# A nanobody against the RelE toxin

A leucine in the target's C-terminal loop lies between an arginine and a phenylalanine, offering a binder both charged and nonpolar surface. The target is the addiction module toxin RelE from an unclassified Acidobacteriota bacterium, and the binder is a nanobody. All structures and outcomes here come from computational prediction, with nothing measured by assay.

Target sequence: MYIGKFTPKAVEDIKGLPKNTRKALKKEFEKTILNNPAGCSDELTEPLAGFRSFHFRDYRVVYRIYEDLNAIAVVGVGKKTNDPTSDVYKRLERLATSGKLADTVLKTLRLFPSP

Starting nanobody: QVQLQESGGGLVQAGGSLRLSCAASGSTFRIYEMGWYRQAPGKEREFVAGIDIDGDTRYADSVKGRFTISRDNDTVYLQMNSLKPEDTAVYYCAALVVPRRGSPDATLYWGQGTQVTVSS

Computed backbone of the complex, before any changes:
């Protein structure tokens, strides 16, 4: 139903997953997230307000829904940890407060399809 | 609020040229990306060409080499050369707009469309 778009960092996150985890996540993404992205996930708060988090095992898939484009923009996939340097939420929060998260999302979102 | 106004459509012979324009106006806004879609009768709306805030351009395969998109401030242009009857459609301007720098709150705006008819 929705089109999934991934920031370069989100692609890196996915490639870094164990092979079996990546395959299972791809199936879950296509089956669940793309069909009901708002219903399957939790809203996040500042500085990530407007983004959502889907829980998949120990991982979090963080994205934003763009209804006008029938798309979701995945900005990160990672674990919630006690170490802020490895915690997916803390990484995304740092990008959000510097303004870089919005920039990468908009460049990835693209109104017009890639060739 | 942002409004998009297309112009430059019309009737043209196959092999001919047209230049479409789309001007954006309204309250405070930042246009992240502008471009063109088209819709022929009985078909779905399809992407034609786009240009982002960095000036990077993209084209549908069916128009590549024949159409050129360009941007001057909040106005986008589509130069259409070597027109074919299958280019006949209503051409819609579209813009991805954000309220300010650093905001991920993007909104898609559409123009009302301009008819392009290419006769054989």
């Amino acid at each position: 139903m929705y089109i999934g778009k991934f920031t370069p960092k989100a692609v890196e996150d996915i490639k870094g997953l164990p092979k079996n985890t990546r395959k299972a996540l791809k199936k879950e993404f296509e089956k669940t997230i793309l069909n009901n992205p708002a219903g399957c996930s939790d809203e996040l708060t500042e500085p990530l307000a407007g983004f959502r988090s889907f829980h998949f095992r120990d991982y979090r898939v963080v994205y934003r829904i763009y209804e006008d484009l029938n798309a979701i923009a995945v900005v990160g996939v990672g674990k919630k940890t006690n170490d802020p340097t490895s915690d997916v939420y803390k990484r995304l929060e740092r990008l959000a407060t510097s303004g870089k998260l919005a920039d990468t999302v908009l460049k990835t979102l693209r109104l017009f399809p890639s060739p | 609020q942002v409004q998009l106004q297309e112009s430059g459509g019309g009737l043209v012979q196959a092999g001919g040229s047209l230049r479409l324009s789309c001007a954006a106006s309204g309250s405070t806004f930042r246009i992240y990306e502008m471009g063109w879609y088209r819709q022929a009768p009985g078909k779905e709306r399809e992407f034609v060409a786009g240009i982002d805030i960095d000036g990077d351009t993209r084209y549908a395969d069916s128009v590549k080499g024949r159409f050129t998109i360009s941007r001057d401030n909040d106005t986008v242009y589509l130069q259409m050369n070597s027109l074919k009857p299958e280019d006949t459609a209503v051409y819609y301007c579209a813009a991805l707009v954000v309220p300010r720098r650093g905001s991920p709150d993007a909104t898609l705006y559409w123009g009302q469309g301009t008819q392009v008819t290419v006769s054989s």

Numbering is sequential along each chain. Every edit is to the binder and is made on the best design so far.

## CDR3 and CDR1

The binder bearing Ala106 to Pro is predicted to engage the target far less tightly than the starting design. This CDR3 alanine rests against target Tyr66, whereas the variant has no reliable placement. Proline may distort the loop's backbone.

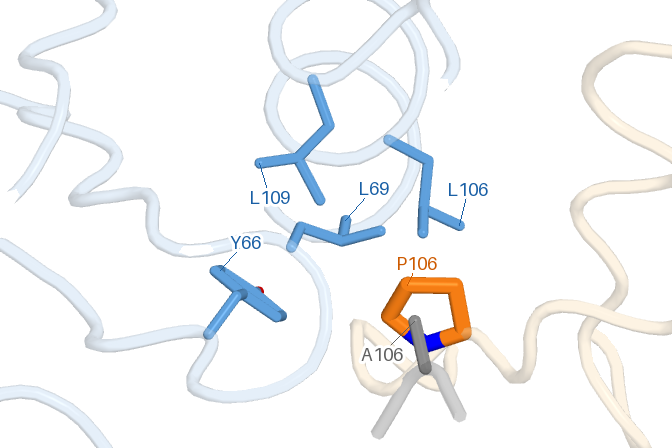
Ala106 to Pro near target Tyr66 and Leu69, with the old side chain gray, the new one orange and target residues blue. Here and below, any dashes link polar atoms that lie close in one sampled model; the discussion ignores those that don't recur across predictions.

The variant combining Tyr32 to Glu and Met34 to Ile in CDR1 is predicted to bind more strongly, and becomes the best design so far. Glu32 keeps the tyrosine's contact with target Leu106 but gives up packing on Lys107 and a hydrogen bond to the Asp103 backbone. Either residue at 34 only grazes target Phe112. These contacts do not explain the gain.

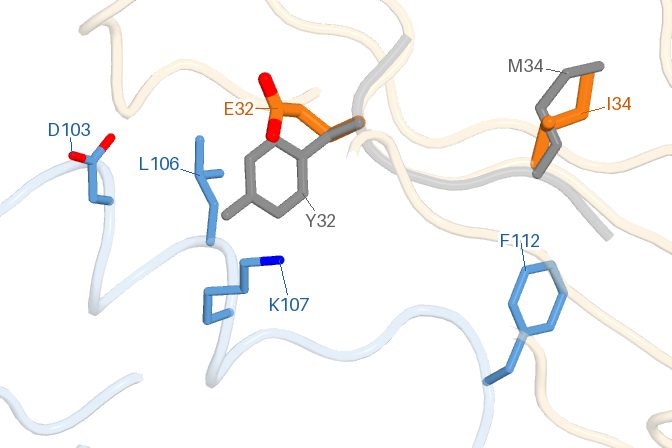
Tyr32 to Glu and Met34 to Ile, with target Asp103, Leu106, Lys107 and Phe112.

Relative to the best design so far, Asp105 to Lys weakens the modelled interaction. The CDR3 aspartate forms a salt bridge with target Arg64, which the lysine hardly reaches. Replacing an attractive charge with a like one probably accounts for the loss.

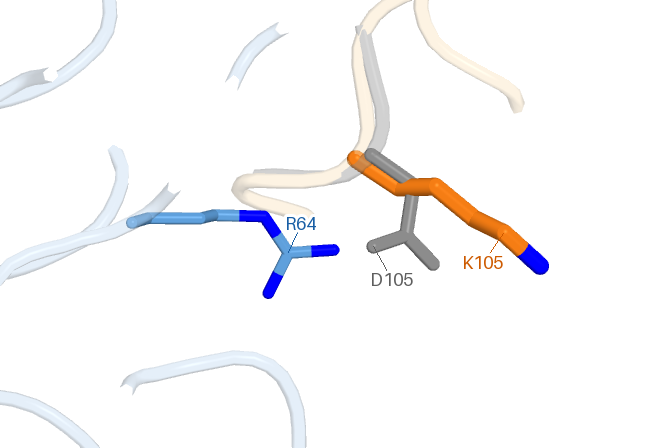
Asp105 to Lys beside target Arg64.

Leu96 to Gly in CDR3 produces looser predicted binding. The leucine packs against target Leu109 and Leu111, while glycine only skims the surface. The binder shifts, and its Glu33 loses a hydrogen bond to the target's Leu111 backbone.

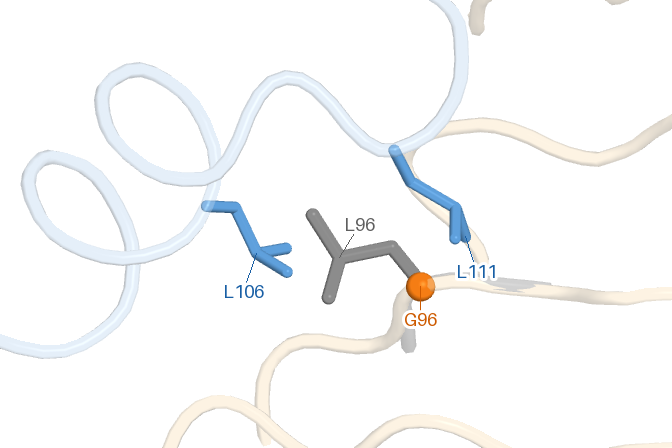
Leu96 to Gly with target Leu106 and Leu111, the old binder laid onto the new pose.

Computationally, the binder carrying Leu96 to Thr compares very unfavorably with the best design so far. Threonine makes only marginal contact with target Leu111, and binder Leu108 loses its backbone hydrogen bond to target Asp68. Like glycine, threonine seems too short to fill this nonpolar space.

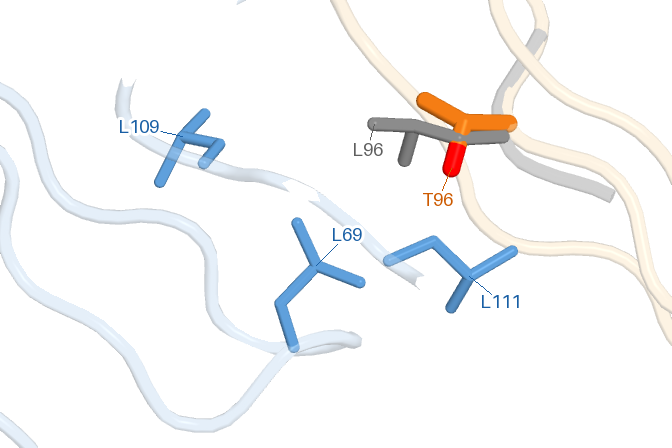
Leu96 to Thr near target Leu69, Leu109 and Leu111.

The binder bearing Ile34 to Leu, Ala106 to Ser and Leu108 to Gly is predicted to engage the target far less tightly. No dependable pose emerges. Glycine removes a CDR3 side chain that lay against target Asp68, Leu69 and Leu111, a plausible cause, although no edit is isolated.

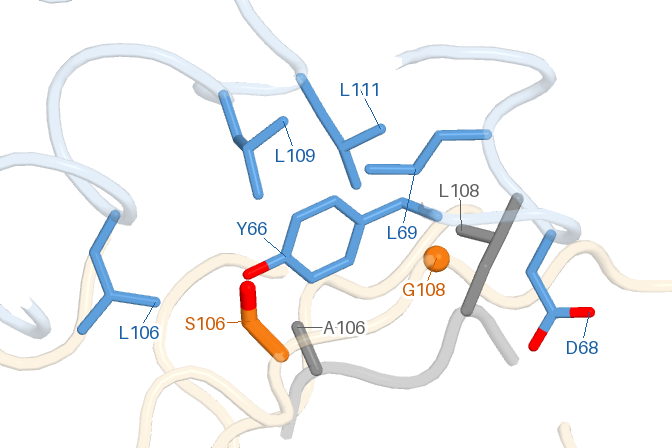
Leu108 to Gly and Ala106 to Ser, with target Tyr66, Asp68, Leu69 and Leu111.

The variant with Tyr59 to Met, Ser103 to Thr and Ala106 to Ile is expected to bind much less strongly. Position 59 in CDR2 has no stable contact, and 103 in CDR3 remains peripheral. Ile106 reaches beyond target Tyr66 to Leu69 and Leu106, while binder Arg58 stops packing on target Arg110. More nonpolar contact need not mean a better fit.

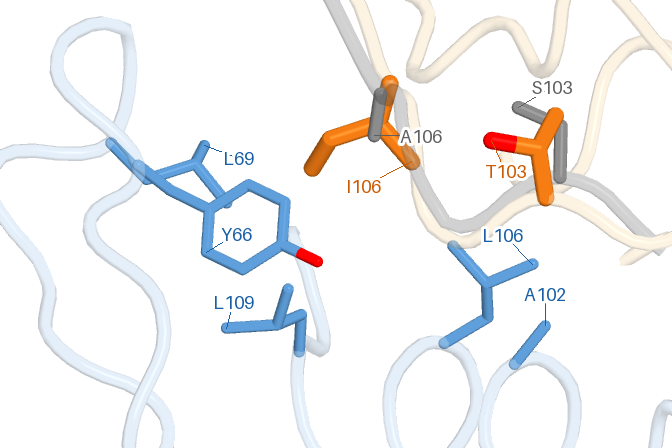
Ala106 to Ile and Ser103 to Thr, with target Tyr66, Leu69, Ala102 and Leu106.

## Around the target's C-terminal helix and loop

Glu32 to Pro makes the predicted interaction weaker. Contact with Leu106 on the target helix disappears, and binder Arg58 and Leu96 lose packing on target Arg110 and Leu111, respectively. Proline may reshape CDR1 enough to disturb neighboring contacts.

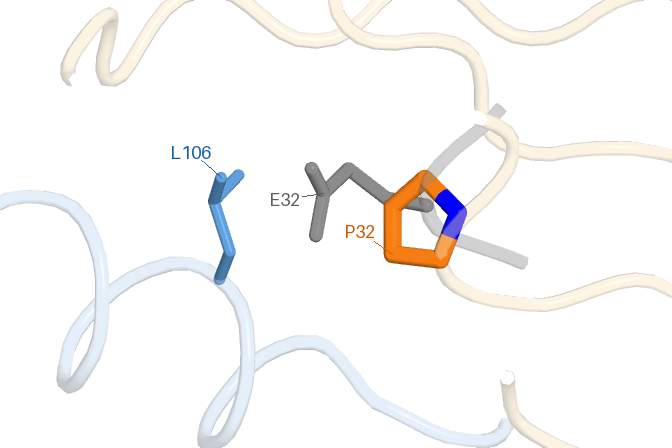
Glu32 to Pro beside target Leu106.

Together, Glu33 to Tyr, Ser103 to Gly and Pro104 to Phe produce far looser modelled binding. Glu33 in CDR1 forms a salt bridge with target Arg110 and a hydrogen bond to the Leu111 backbone; tyrosine keeps neither. Phe104 retains the proline's contacts with target Phe51, Arg64, Tyr66 and Ala102, but the binder shifts and its framework Tyr37 loses hold of the target loop. The edits' separate contributions are unknown.

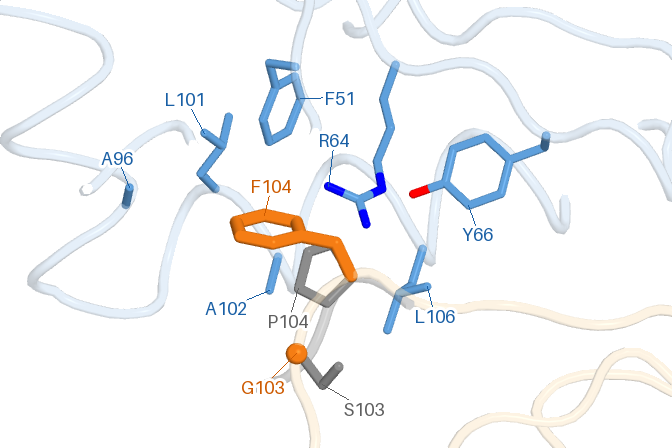
Pro104 to Phe and Ser103 to Gly, with target Phe51, Arg64, Tyr66 and Ala102.

Computationally, the binder carrying Glu33 to Trp binds favorably compared with the best design so far, and replaces it. Tryptophan packs on target Arg110 and hydrogen-bonds to the Leu109 backbone, while binder Glu32 takes over the salt bridge to Arg110. Binder Tyr37 again loses its loop contacts, but Arg58 no longer sits close to the like-charged target Arg110. Relief of that repulsion may contribute.

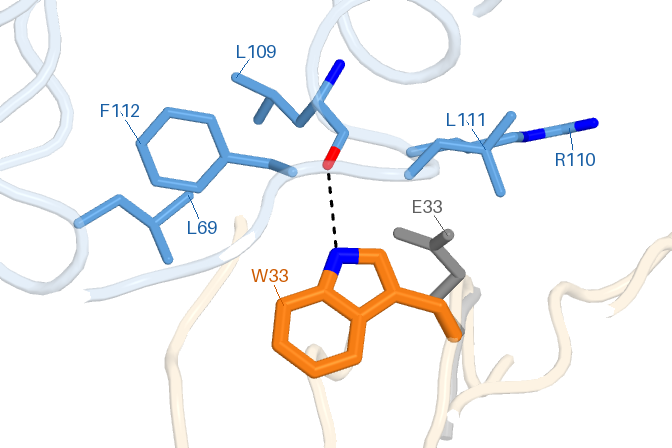
Glu33 to Trp with target Leu109, Arg110, Leu111 and Phe112.

The binder bearing Trp33 to Glu, Ile34 to Met and Arg58 to Gln is predicted to engage the target more tightly, and is carried forward. Glu33 reclaims the salt bridge to target Arg110 from Glu32, and both Glu33 and Tyr37 again hydrogen-bond to the target's Leu111 backbone. Met34 only brushes Leu111. In CDR2, neutral Gln58 hydrogen-bonds to target Arg110, plausibly suiting it better than another arginine, though this edit is not tested alone.

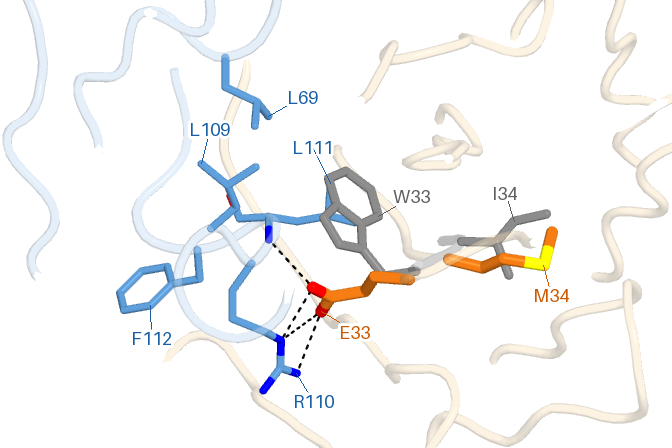
Trp33 to Glu and Ile34 to Met, with target Leu109, Arg110, Leu111 and Phe112.

## CDR3 packing and the surrounding charges

The Leu108 to Ile variant is predicted to bind far less strongly than the best design so far. The backbone hydrogen bond to target Asp68 survives, but the side chain trades target Leu69 for Leu111. Binder Tyr37 also loses target Ser114 and Pro115. With size unchanged, side-chain shape appears decisive.

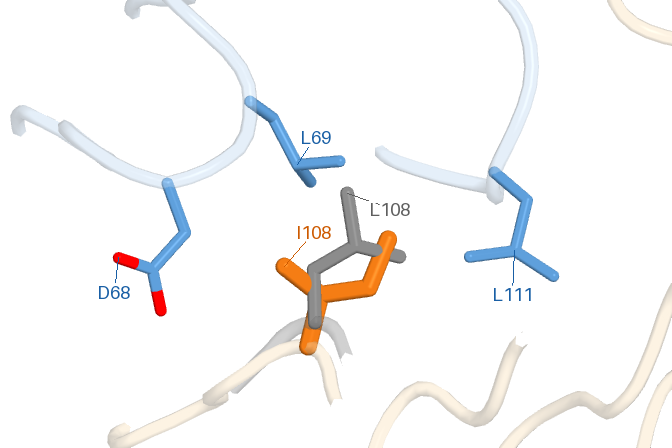
Leu108 to Ile with target Asp68, Leu69 and Leu111.

Glu33 to Asp with Leu96 to Phe makes the modelled interaction much weaker. The shorter acid keeps the salt bridge to target Arg110 but loses the hydrogen bond to Leu111. Phe96 exchanges target Leu109 for Arg110 and Leu111, and the binder shifts at the expense of its Tyr37 packing. Either edit could be responsible.

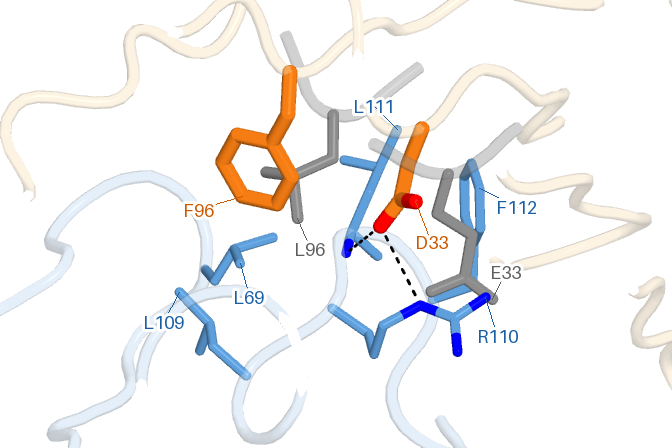
Leu96 to Phe and Glu33 to Asp, with target Leu69, Leu109, Arg110 and Leu111.

Ala106 to Ile on its own produces much looser predicted binding. Isoleucine adds target Leu106 to the Tyr66 contact, but binder Leu96 loses target Leu109, and binder Tyr37 loses Ser114 and Pro115. The extra bulk probably keeps the rest of the interface from settling.

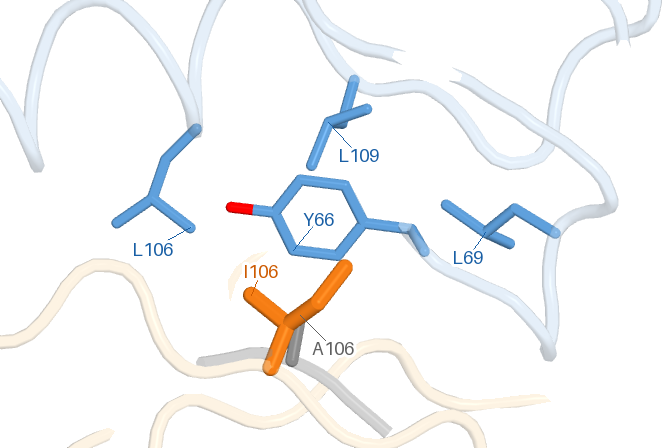
Ala106 to Ile with target Tyr66, Leu69, Leu106 and Leu109.

Computationally, the binder carrying Glu32 to Lys and Asp105 to Ile fares far worse than the best design so far. Lys32 gains a salt bridge with target Asp103, but Ile105 can only pack against target Gly50 and Arg64, and binder Asp54 loses its bridge to target Lys107. Losing the Arg64 pairing is a likely contributor, as with lysine at 105.

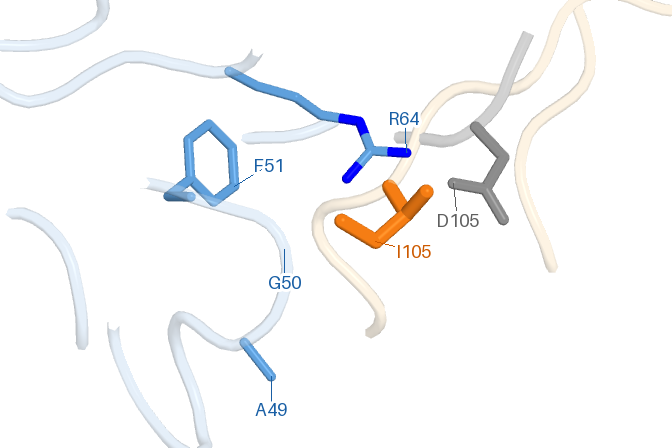
Asp105 to Ile with target Gly50, Phe51 and Arg64.

The binder bearing Glu32 to Ser and Leu96 to Tyr is expected to engage the target far less tightly. The original residues contact target Leu106, Leu69 and Leu109; the variant cannot be placed reliably. A large polar ring may fit poorly among leucines, though the serine could also matter.

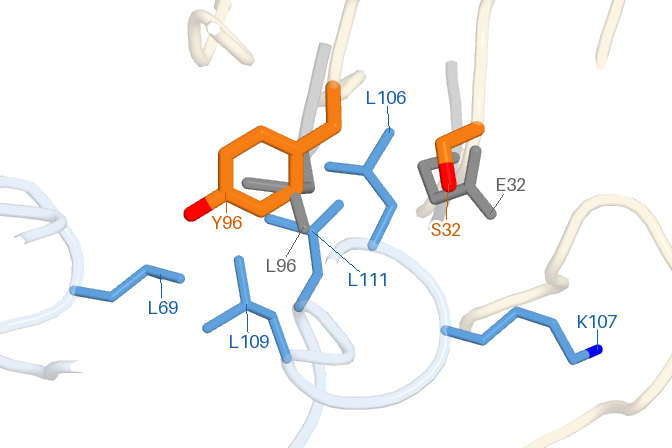
Leu96 to Tyr and Glu32 to Ser, with target Leu69, Leu106 and Leu109.

The variant with Arg30 to Asn, Ser103 to Arg and Leu108 to Asp is predicted to bind much less strongly. Its pose is uncertain. Binder Arg30 in CDR1 and Ser103 were peripheral, whereas an acid at 108 would face target Asp68 and nonpolar Leu69, making it the likeliest cause.

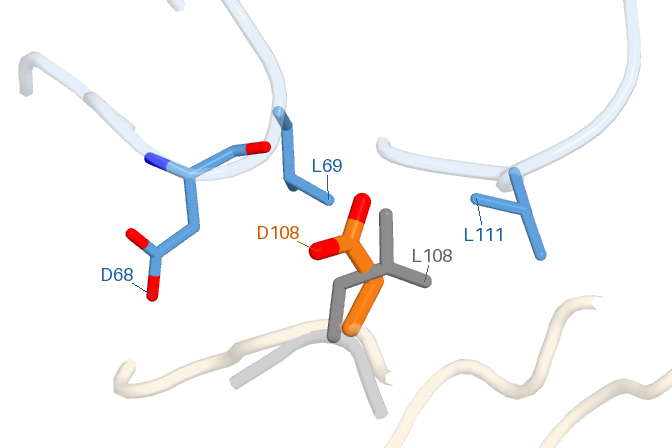
Leu108 to Asp with target Asp68, Leu69 and Leu111.

Arg30 to Lys with Asp54 to Arg makes the predicted interaction far weaker. No convincing pose is found. The first edit preserves charge at the interface edge, while the second reverses the CDR2 charge paired with target Lys107, which probably matters more.

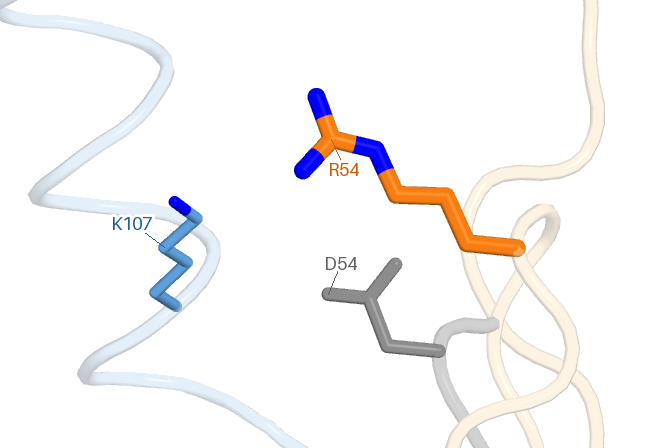
Asp54 to Arg beside target Lys107.

## The whole interface

The best design overall emerges from Trp33 to Glu, Ile34 to Met and Arg58 to Gln. Its net differences from the start are only Tyr32 to Glu and Arg58 to Gln, yet it is predicted to bind far better, with a confidently modelled interface.

Final nanobody: QVQLQESGGGLVQAGGSLRLSCAASGSTFRIEEMGWYRQAPGKEREFVAGIDIDGDTQYADSVKGRFTISRDNDTVYLQMNSLKPEDTAVYYCAALVVPRRGSPDATLYWGQGTQVTVSS

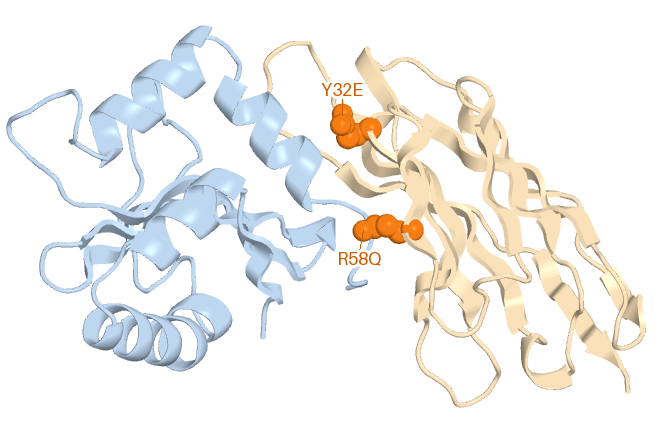
The final complex, with the target pale blue, the binder pale orange and side chains that differ from the start as orange spheres.

The predictions favor acids facing the target's basic residues: binder Asp105 at Arg64, Asp54 at Lys107, and Glu33 and Asp52 at Arg110, with neutral Gln58 alongside. Tryptophan can also serve at 33, when Glu32 supplies the salt bridge. Binder Tyr37 and Phe47 cover target Leu111, whose backbone bonds to Glu33 and Tyr37.

In CDR3, they favor leucine at 96 and 108 against target Leu69 and its neighbors, and a small alanine at 106 against target Tyr66, with Pro104 retained beside target Phe51. They disfavor proline at 32 or 106, loss of the acids at 54 and 105, added bulk at 106, and changes in the size or branching of either leucine.